Biochemist: The starting design is a 118-residue nanobody against a GNAT family acetyltransferase from Lactobacillaceae.

The target sequence is: MTKSITIRPCRKSENFSEISKLYLKTWKSAYKNLLPQNLLTQLNEHTWSPQKRWQNTLIAENDLKIIGVCSFGPSRSDMFSNYGEVYSIYIDPENQHIGAGSQLLKQALNDLRQHGYHSVFLWVLYNNMPAICFYKK

The starting nanobody is: QVKLEESGGGLVQAGGSLRLSCAASGRTSSILSMGWFRQTPGKERELVAAIYLSSGRTHYADSVKGRFTISRDNAKSTVYLQMNSLKPEDTAVYYCAARHFSEERFYWGPGTQVTVSS

In silico complex, binder last:
Amino acid sequence: MTKSITIRPCRKSENFSEISKLYLKTWKSAYKNLLPQNLLTQLNEHTWSPQKRWQNTLIAENDLKIIGVCSFGPSRSDMFSNYGEVYSIYIDPENQHIGAGSQLLKQALNDLRQHGYHSVFLWVLYNNMPAICFYKK
Amino acid sequence: QVKLEESGGGLVQAGGSLRLSCAASGRTSSILSMGWFRQTPGKERELVAAIYLSSGRTHYADSVKGRFTISRDNAKSTVYLQMNSLKPEDTAVYYCAARHFSEERFYWGPGTQVTVSS
């Protein structure tokens, strides 16, 4: 089966329960060996509020299933006050080998540039550690 | 809100040691990890070391492995960076950073200057 990824804007009436489940699944997978089990068991679908960010969110779909989500907007850091920021990219752990993350990032950077943000930063886990990446045009 | 404040920077001769401290205040119970980034003029900020507060797992940039040690004191909401065998290349402003797990963001300290003279 050839997997085809569609990148699209989030809708106001999006299935936010599916997005919250994606957040939960990706967090538990990413932090499984980095956080104590008692903290991981406290995470649930209500830990995050993706519906509050719908206007600044991109969805990656495969076969009408949401497999990734990217949120972005103005920088939330005073040190980078004129920058755009990619707040998060979450990819379903079972769908991480088909390029959804890079496609989401590419479109988020393009959308930020169209809104006047020519410098953008992103937080990533690299070797299980936070890192910062910069993009400039 | 989380507020971070670094201390312990200064001038030291090559081969010497410094210990940086970063104290967190405010909503510190939700901090996932803390760490140190450094920046020289005209260059982008780079990770030096980080620690996950609940597990104690650590990570180091390759350039500082074996010379720097990050540690934590959760009771004081404080992390430390012990910097040994300092080189002139370690000269930078060192910024403490904290990752809040549910807000999906980082908080930064104002930075502390470390200068290593040859």

How does it sit?

Structural biologist: The structures and every shift in binding are computed, with no measurement to confirm them. Numbering is sequential along each chain, not by an antibody scheme.

In CDR1, binder Leu32 rests against target Trp27, Tyr31 and Leu35. CDR2 covers the target's Asn33 to Pro36 loop and its Asn128 to Pro130 stretch. CDR3 reaches target Trp27, Arg53, Arg76, Tyr90 and Trp123, while the framework meets target Met79, Ile132 and Phe134. This design begins as the current lead.

Biochemist: Trial 1 is S54I/R57H, in CDR2. Good or bad for binding?

Structural biologist: Bad, by prediction. In the current lead, Ser54 touches target Pro36, and Arg57 lies against target Leu34 while hydrogen-bonding to the Asn33 backbone. A shorter histidine might not reach that far, but the variant has no reliable pose to check.

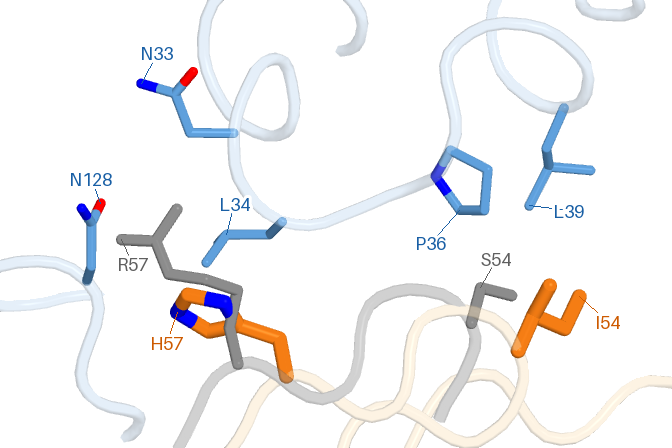
S54I/R57H, with old side chains gray, new ones orange, and target Asn33, Leu34 and Pro36 blue. Dashes in these pictures mark polar contacts in a single prediction; the discussion ignores those that don't recur across predictions.

Biochemist: Is the S54V/R99Y variant in trial 2 a stronger binder?

Structural biologist: No, it is predicted to bind about as well, so the current lead stays. Binder Val54 keeps target Pro36 and adds Leu39. In CDR3, Arg99's hydrogen bond to target Tyr31 goes, and Tyr99 only grazes target Trp27. A gain and a loss may cancel.

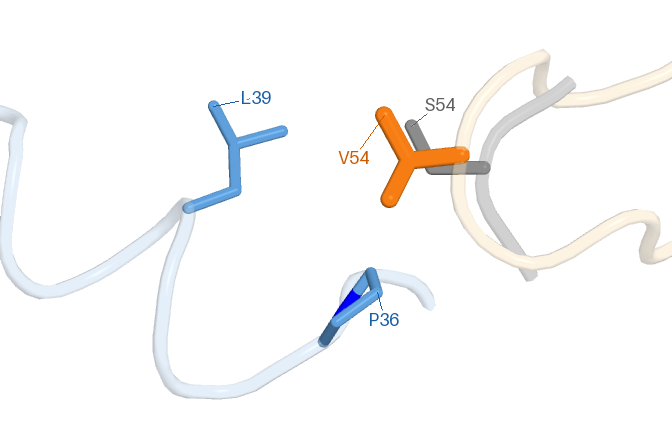
S54V beside target Pro36 and Leu39.

Biochemist: After F101Y/E104I in trial 3, does binding go down?

Structural biologist: Yes, predicted binding falls sharply. In CDR3, Phe101 touches target Trp27 and Leu43, while Glu104 forms a salt bridge with target Arg53 and a hydrogen bond with Tyr90. Isoleucine's side chain can make neither, a plausible cost, though the variant cannot be placed with confidence.

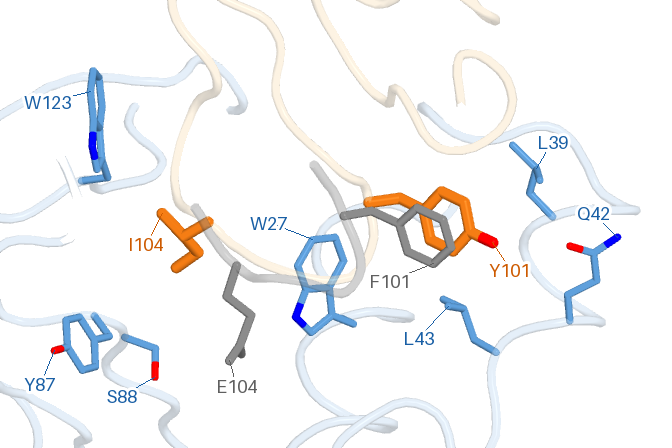
F101Y/E104I with target Trp27, Leu43, Tyr87 and Trp123.

Biochemist: Would I51L/Y52F, trial 4, bind any differently from the current lead?

Structural biologist: Yes, more weakly in the model. Binder Ile51 only brushes target Met129, but Tyr52 nestles among target Tyr31, Leu34, Asn128 and Met129, hydrogen-bonding to the Asn128 backbone. Losing its hydroxyl may matter, although the new pose is uncertain and the changes come together.

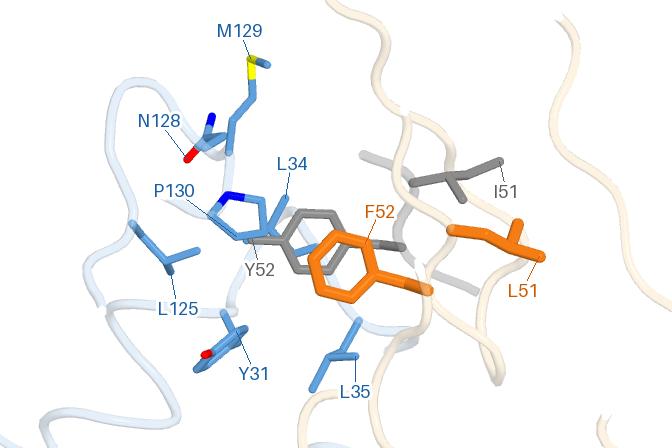
I51L/Y52F near target Tyr31, Leu34, Asn128 and Met129.

Biochemist: Trial 5 is Y52V alone. Good or bad?

Structural biologist: Bad for predicted binding. No dependable pose emerges, but valine lacks both the ring and the hydroxyl, so it probably cannot span target Tyr31 and Asn128 as tyrosine does.

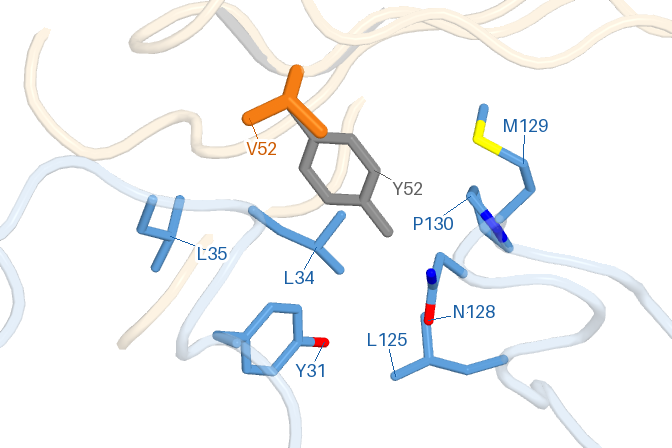
Y52V laid onto the earlier design's pose, with target Tyr31, Asn128 and Met129.

Biochemist: Does Y52I/R57T make a stronger binder in trial 6?

Structural biologist: No, a weaker one is predicted. Short, branched side chains replace those reaching the backbones of target Asn128 and Asn33. Those hydrogen bonds may be lost, but the pose is unresolved.

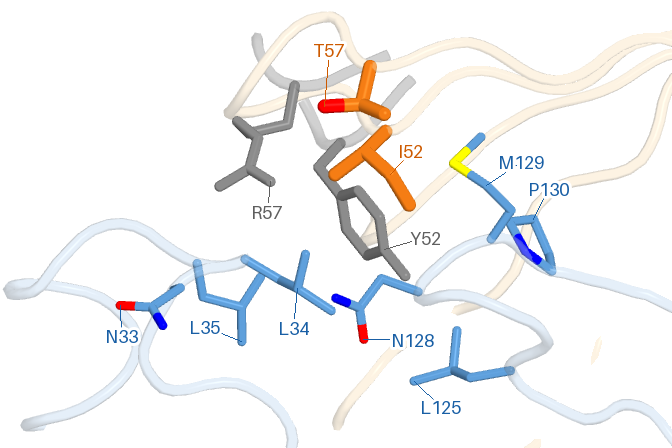
Y52I/R57T with target Asn33, Leu34, Asn128 and Met129.

Biochemist: With R99F in trial 7, does binding drop?

Structural biologist: No, computed binding rises greatly. The binder trades Arg99's hydrogen bond to target Tyr31 for a ring lying against target Trp123 and Pro130. That nonpolar patch probably suits phenylalanine better than a charged group, which is costly to bury. This variant becomes the current lead.

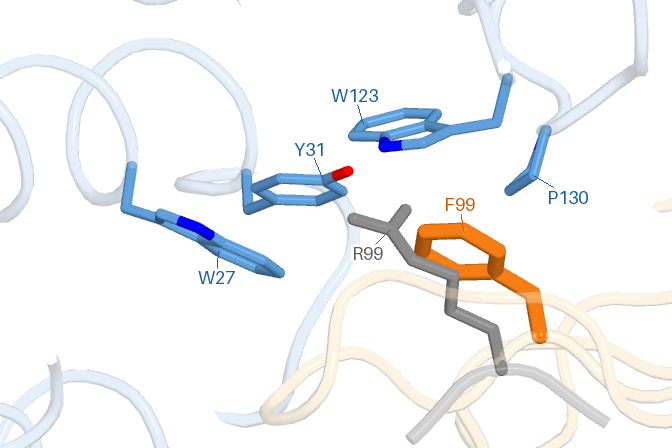
R99F among target Trp27, Tyr31, Trp123 and Pro130.

Biochemist: Would F106M, trial 8, make any difference?

Structural biologist: Yes, it is expected to bind more weakly. In the current lead, CDR3's Phe106 covers target Trp123, Pro130 and Ala131, whereas methionine keeps only Trp123. Binder Tyr52 also loses its hydrogen bond. A flexible chain seems a poor substitute for a broad, flat ring here.

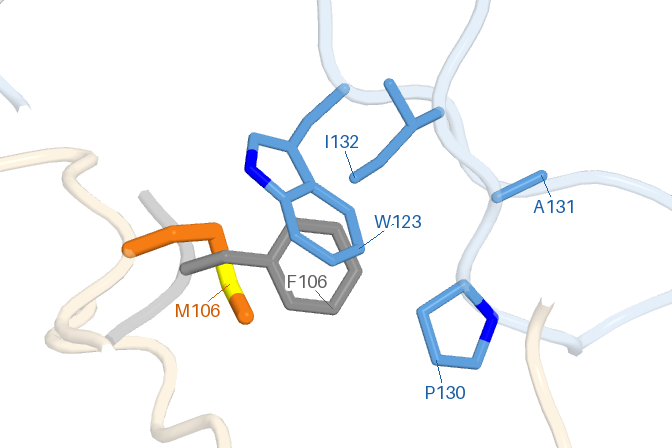
F106M beside target Trp123, Pro130, Ala131 and Ile132.

Biochemist: Good or bad for binding: I51Q/F99L, in trial 9?

Structural biologist: Very bad, the prediction says. Binder Leu99 gives up target Trp123 and Pro130 and merely skims Tyr31. Position 51 goes from a faint touch on target Met129 to no consistent contact. I suspect the missing ring, but a polar Gln51 could also unsettle CDR2.

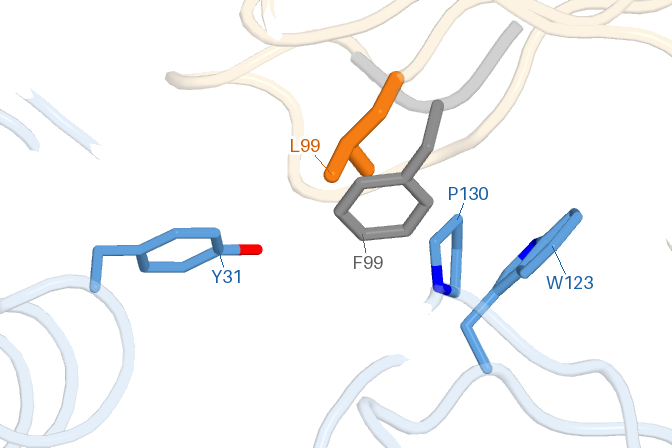
F99L with target Tyr31, Trp123 and Pro130.

Biochemist: Is trial 10's F101Y variant a stronger binder?

Structural biologist: No, its modelled binding is about equal, and it is not kept. Binder Tyr101 retains target Trp27 and adds Leu35 and Leu39, without evident benefit. That tolerance points toward E104I as the problem in trial 3, although the background differs.

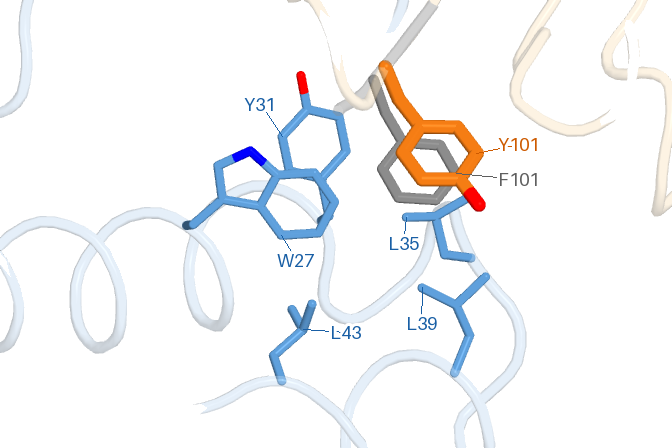
F101Y near target Trp27, Leu35 and Leu39.

Biochemist: Does binding go down after F99Y/E104Y in trial 11?

Structural biologist: Yes, steeply, by prediction. One change puts a hydroxyl on the ring facing target Trp123 and Pro130. The other replaces the binder carboxylate that now hydrogen-bonds to target Trp27 and Tyr90 with a bulky ring. Either could hurt, and there is no trustworthy pose to consult.

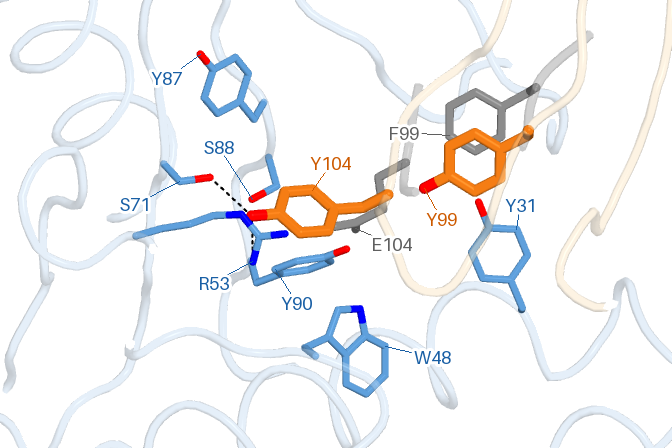
F99Y/E104Y with target Tyr31, Trp48, Arg53 and Tyr90.

Biochemist: Would T58W/S102V in trial 12 bind any differently?

Structural biologist: Yes, more strongly in the model, and both changes enter the current lead. Binder Val102 lightly touches target Thr47 and Trp48, where serine had no stable partner. In CDR2, Trp58 only grazes target Met129, as threonine did. Binder Leu32 also regains target Trp27, and binder Ser55 its hydrogen bond to the target's Leu34 backbone. The loops may settle better, but the changed residues' own contacts explain little.

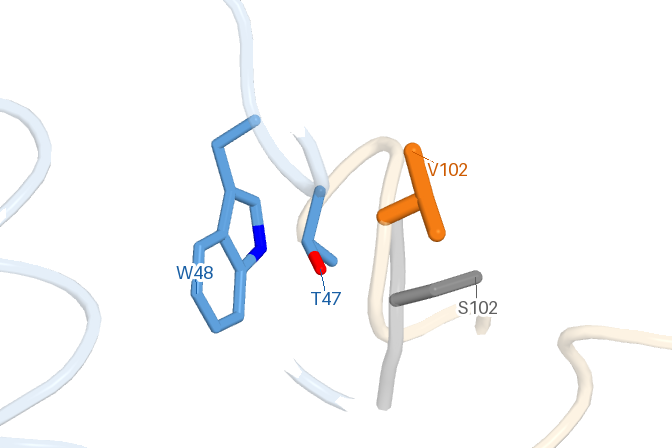
S102V beside target Thr47 and Trp48.

Biochemist: Trial 13 is Y52V/R105L. Good or bad?

Structural biologist: Neither, as predicted binding holds, and the current lead stands. Binder Val52 keeps only target Met129 from tyrosine's broad footprint. Binder Leu105 still touches target Arg76 but loses arginine's hydrogen bond to its backbone. Since Y52V alone hurt earlier, R105L or the newer background may compensate. The contacts do not settle which.

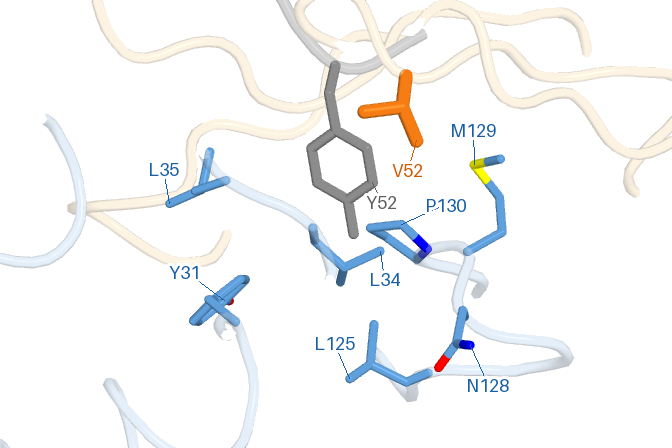
Y52V with target Tyr31, Leu35, Asn128 and Met129.

Biochemist: Is V102S/E104P, trial 14, a stronger binder?

Structural biologist: No, it is computed to bind about as well and is not adopted. Binder Ser102 just brushes target Trp48. Binder Pro104 loses glutamate's links to target Arg53 and Tyr90, but keeps the backbone hydrogen bond to Arg76 and meets Trp27 and Trp123. Compact nonpolar packing may replace the polar interactions.

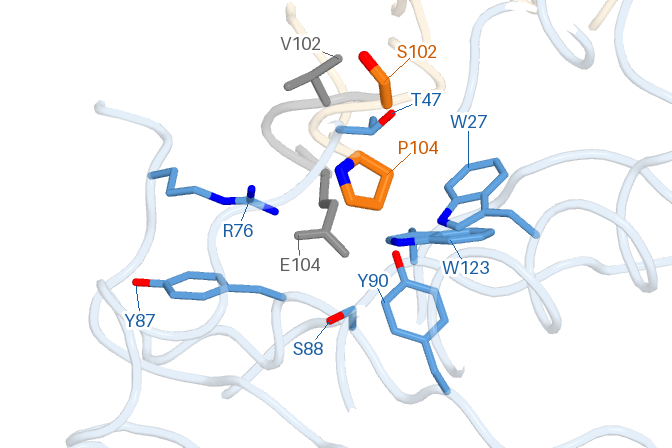
V102S/E104P with target Trp27, Arg76, Tyr90 and Trp123.

Biochemist: After H59Y/F101M in trial 15, does binding fall?

Structural biologist: No, it is predicted to rise, making this the current lead. In CDR2, Tyr59 lies against target Asn127 and Met129, as histidine did. Binder Met101 keeps target Trp27, Leu43 and a backbone hydrogen bond to Trp48, while losing Thr47. Such similar contacts leave the gain unexplained, and neither change can take sole credit.

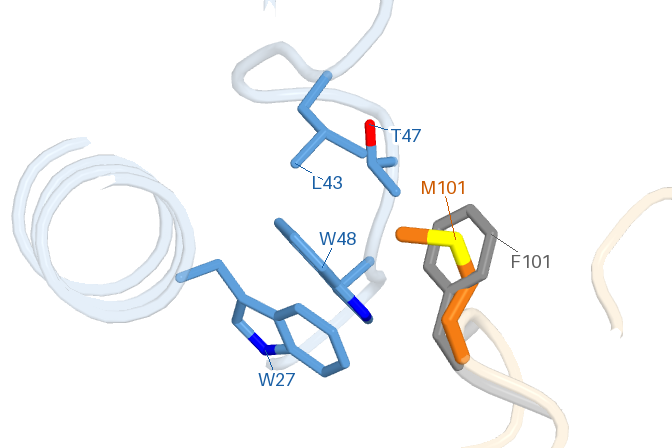
F101M among target Trp27, Leu43, Thr47 and Trp48.

Biochemist: Would F99V/R105Q alter binding in trial 16?

Structural biologist: Yes, it should be far weaker according to the model. Binder Val99 reaches target Pro130 but not Trp123, and binder Gln105 stays against target Arg76 without the hydrogen bond. Losing that bond was tolerated in trial 13, so the missing ring is the likelier cause.

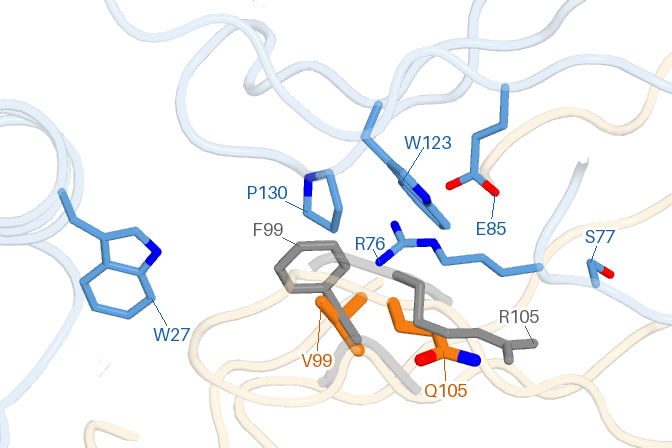
F99V/R105Q with target Arg76, Trp123 and Pro130.

Biochemist: Good or bad: Y52I/Y59H, in trial 17?

Structural biologist: Very bad for computed binding. Binder Tyr52 spans target Tyr31, Leu34, Leu35 and Asn128 to Pro130, while isoleucine retains only Met129. Binder His59 now scarcely reaches target Asn127 and Met129, and binder Ser55 lets go of target Leu34 and Pro36. Much of CDR2 appears to loosen.

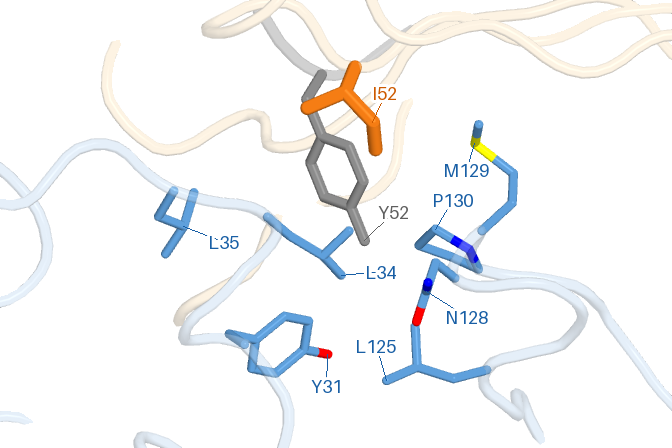
Y52I near target Tyr31, Leu34, Asn128 and Met129.

Biochemist: Is the L32V variant in trial 18 stronger?

Structural biologist: No, it is predicted to be weaker. Binder Leu32 bridges target Trp27, Tyr31 and Leu35, but valine reaches only Leu35, and binder Ser55 again loses its hold. Valine is also nonpolar, so the likely problem is its shorter reach.

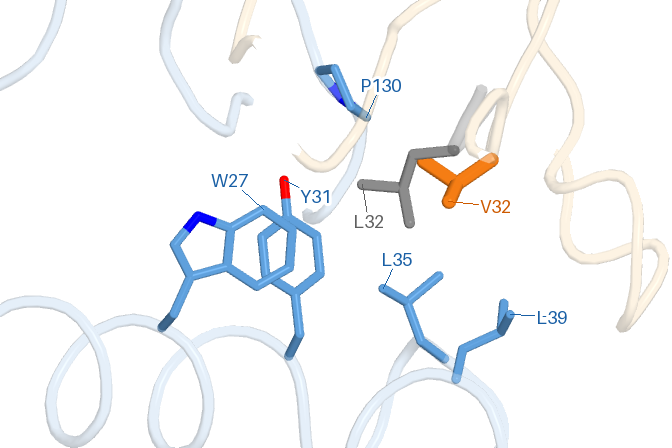
L32V beside target Trp27, Tyr31 and Leu35.

Biochemist: Which design comes out best overall?

Structural biologist: The one from trial 15, carrying T58W/H59Y/R99F/F101M/S102V. It is predicted to bind far better than the start, with a confidently modelled interface.

Its sequence is: QVKLEESGGGLVQAGGSLRLSCAASGRTSSILSMGWFRQTPGKERELVAAIYLSSGRWYYADSVKGRFTISRDNAKSTVYLQMNSLKPEDTAVYYCAAFHMVEERFYWGPGTQVTVSS

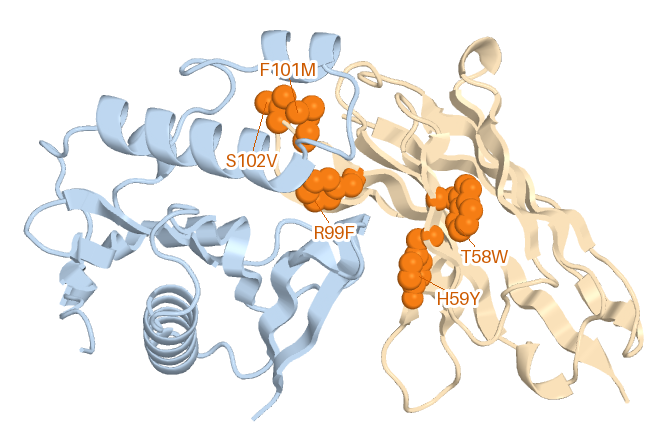
The whole final complex, with the target pale blue, the binder pale orange and side chains that differ from the start as orange spheres.

Biochemist: So what does this target want from a binder?

Structural biologist: Most clearly, the predictions favor phenylalanine at binder positions 99 and 106, against target Trp123 and Pro130. They also favor leucine's reach at binder 32 and tyrosine at 52, which combines broad packing with a hydrogen bond to the target's Asn128 backbone, though one combination tolerates valine.

At binder 104 they favor glutamate facing target Arg53 and Tyr90. Proline is tolerated alongside V102S, whereas pairs containing isoleucine or tyrosine there fare very poorly. Binder 101 accepts an aromatic ring or methionine against target Trp27. The gains from binder Trp58 with Val102, and Tyr59 with Met101, are supported only as pairs, as is the case for keeping Arg57.

The predictions argue against replacing the rings at binder 99 and 106 with aliphatic side chains, returning arginine to 99, or shortening the side chains at 32 and 52.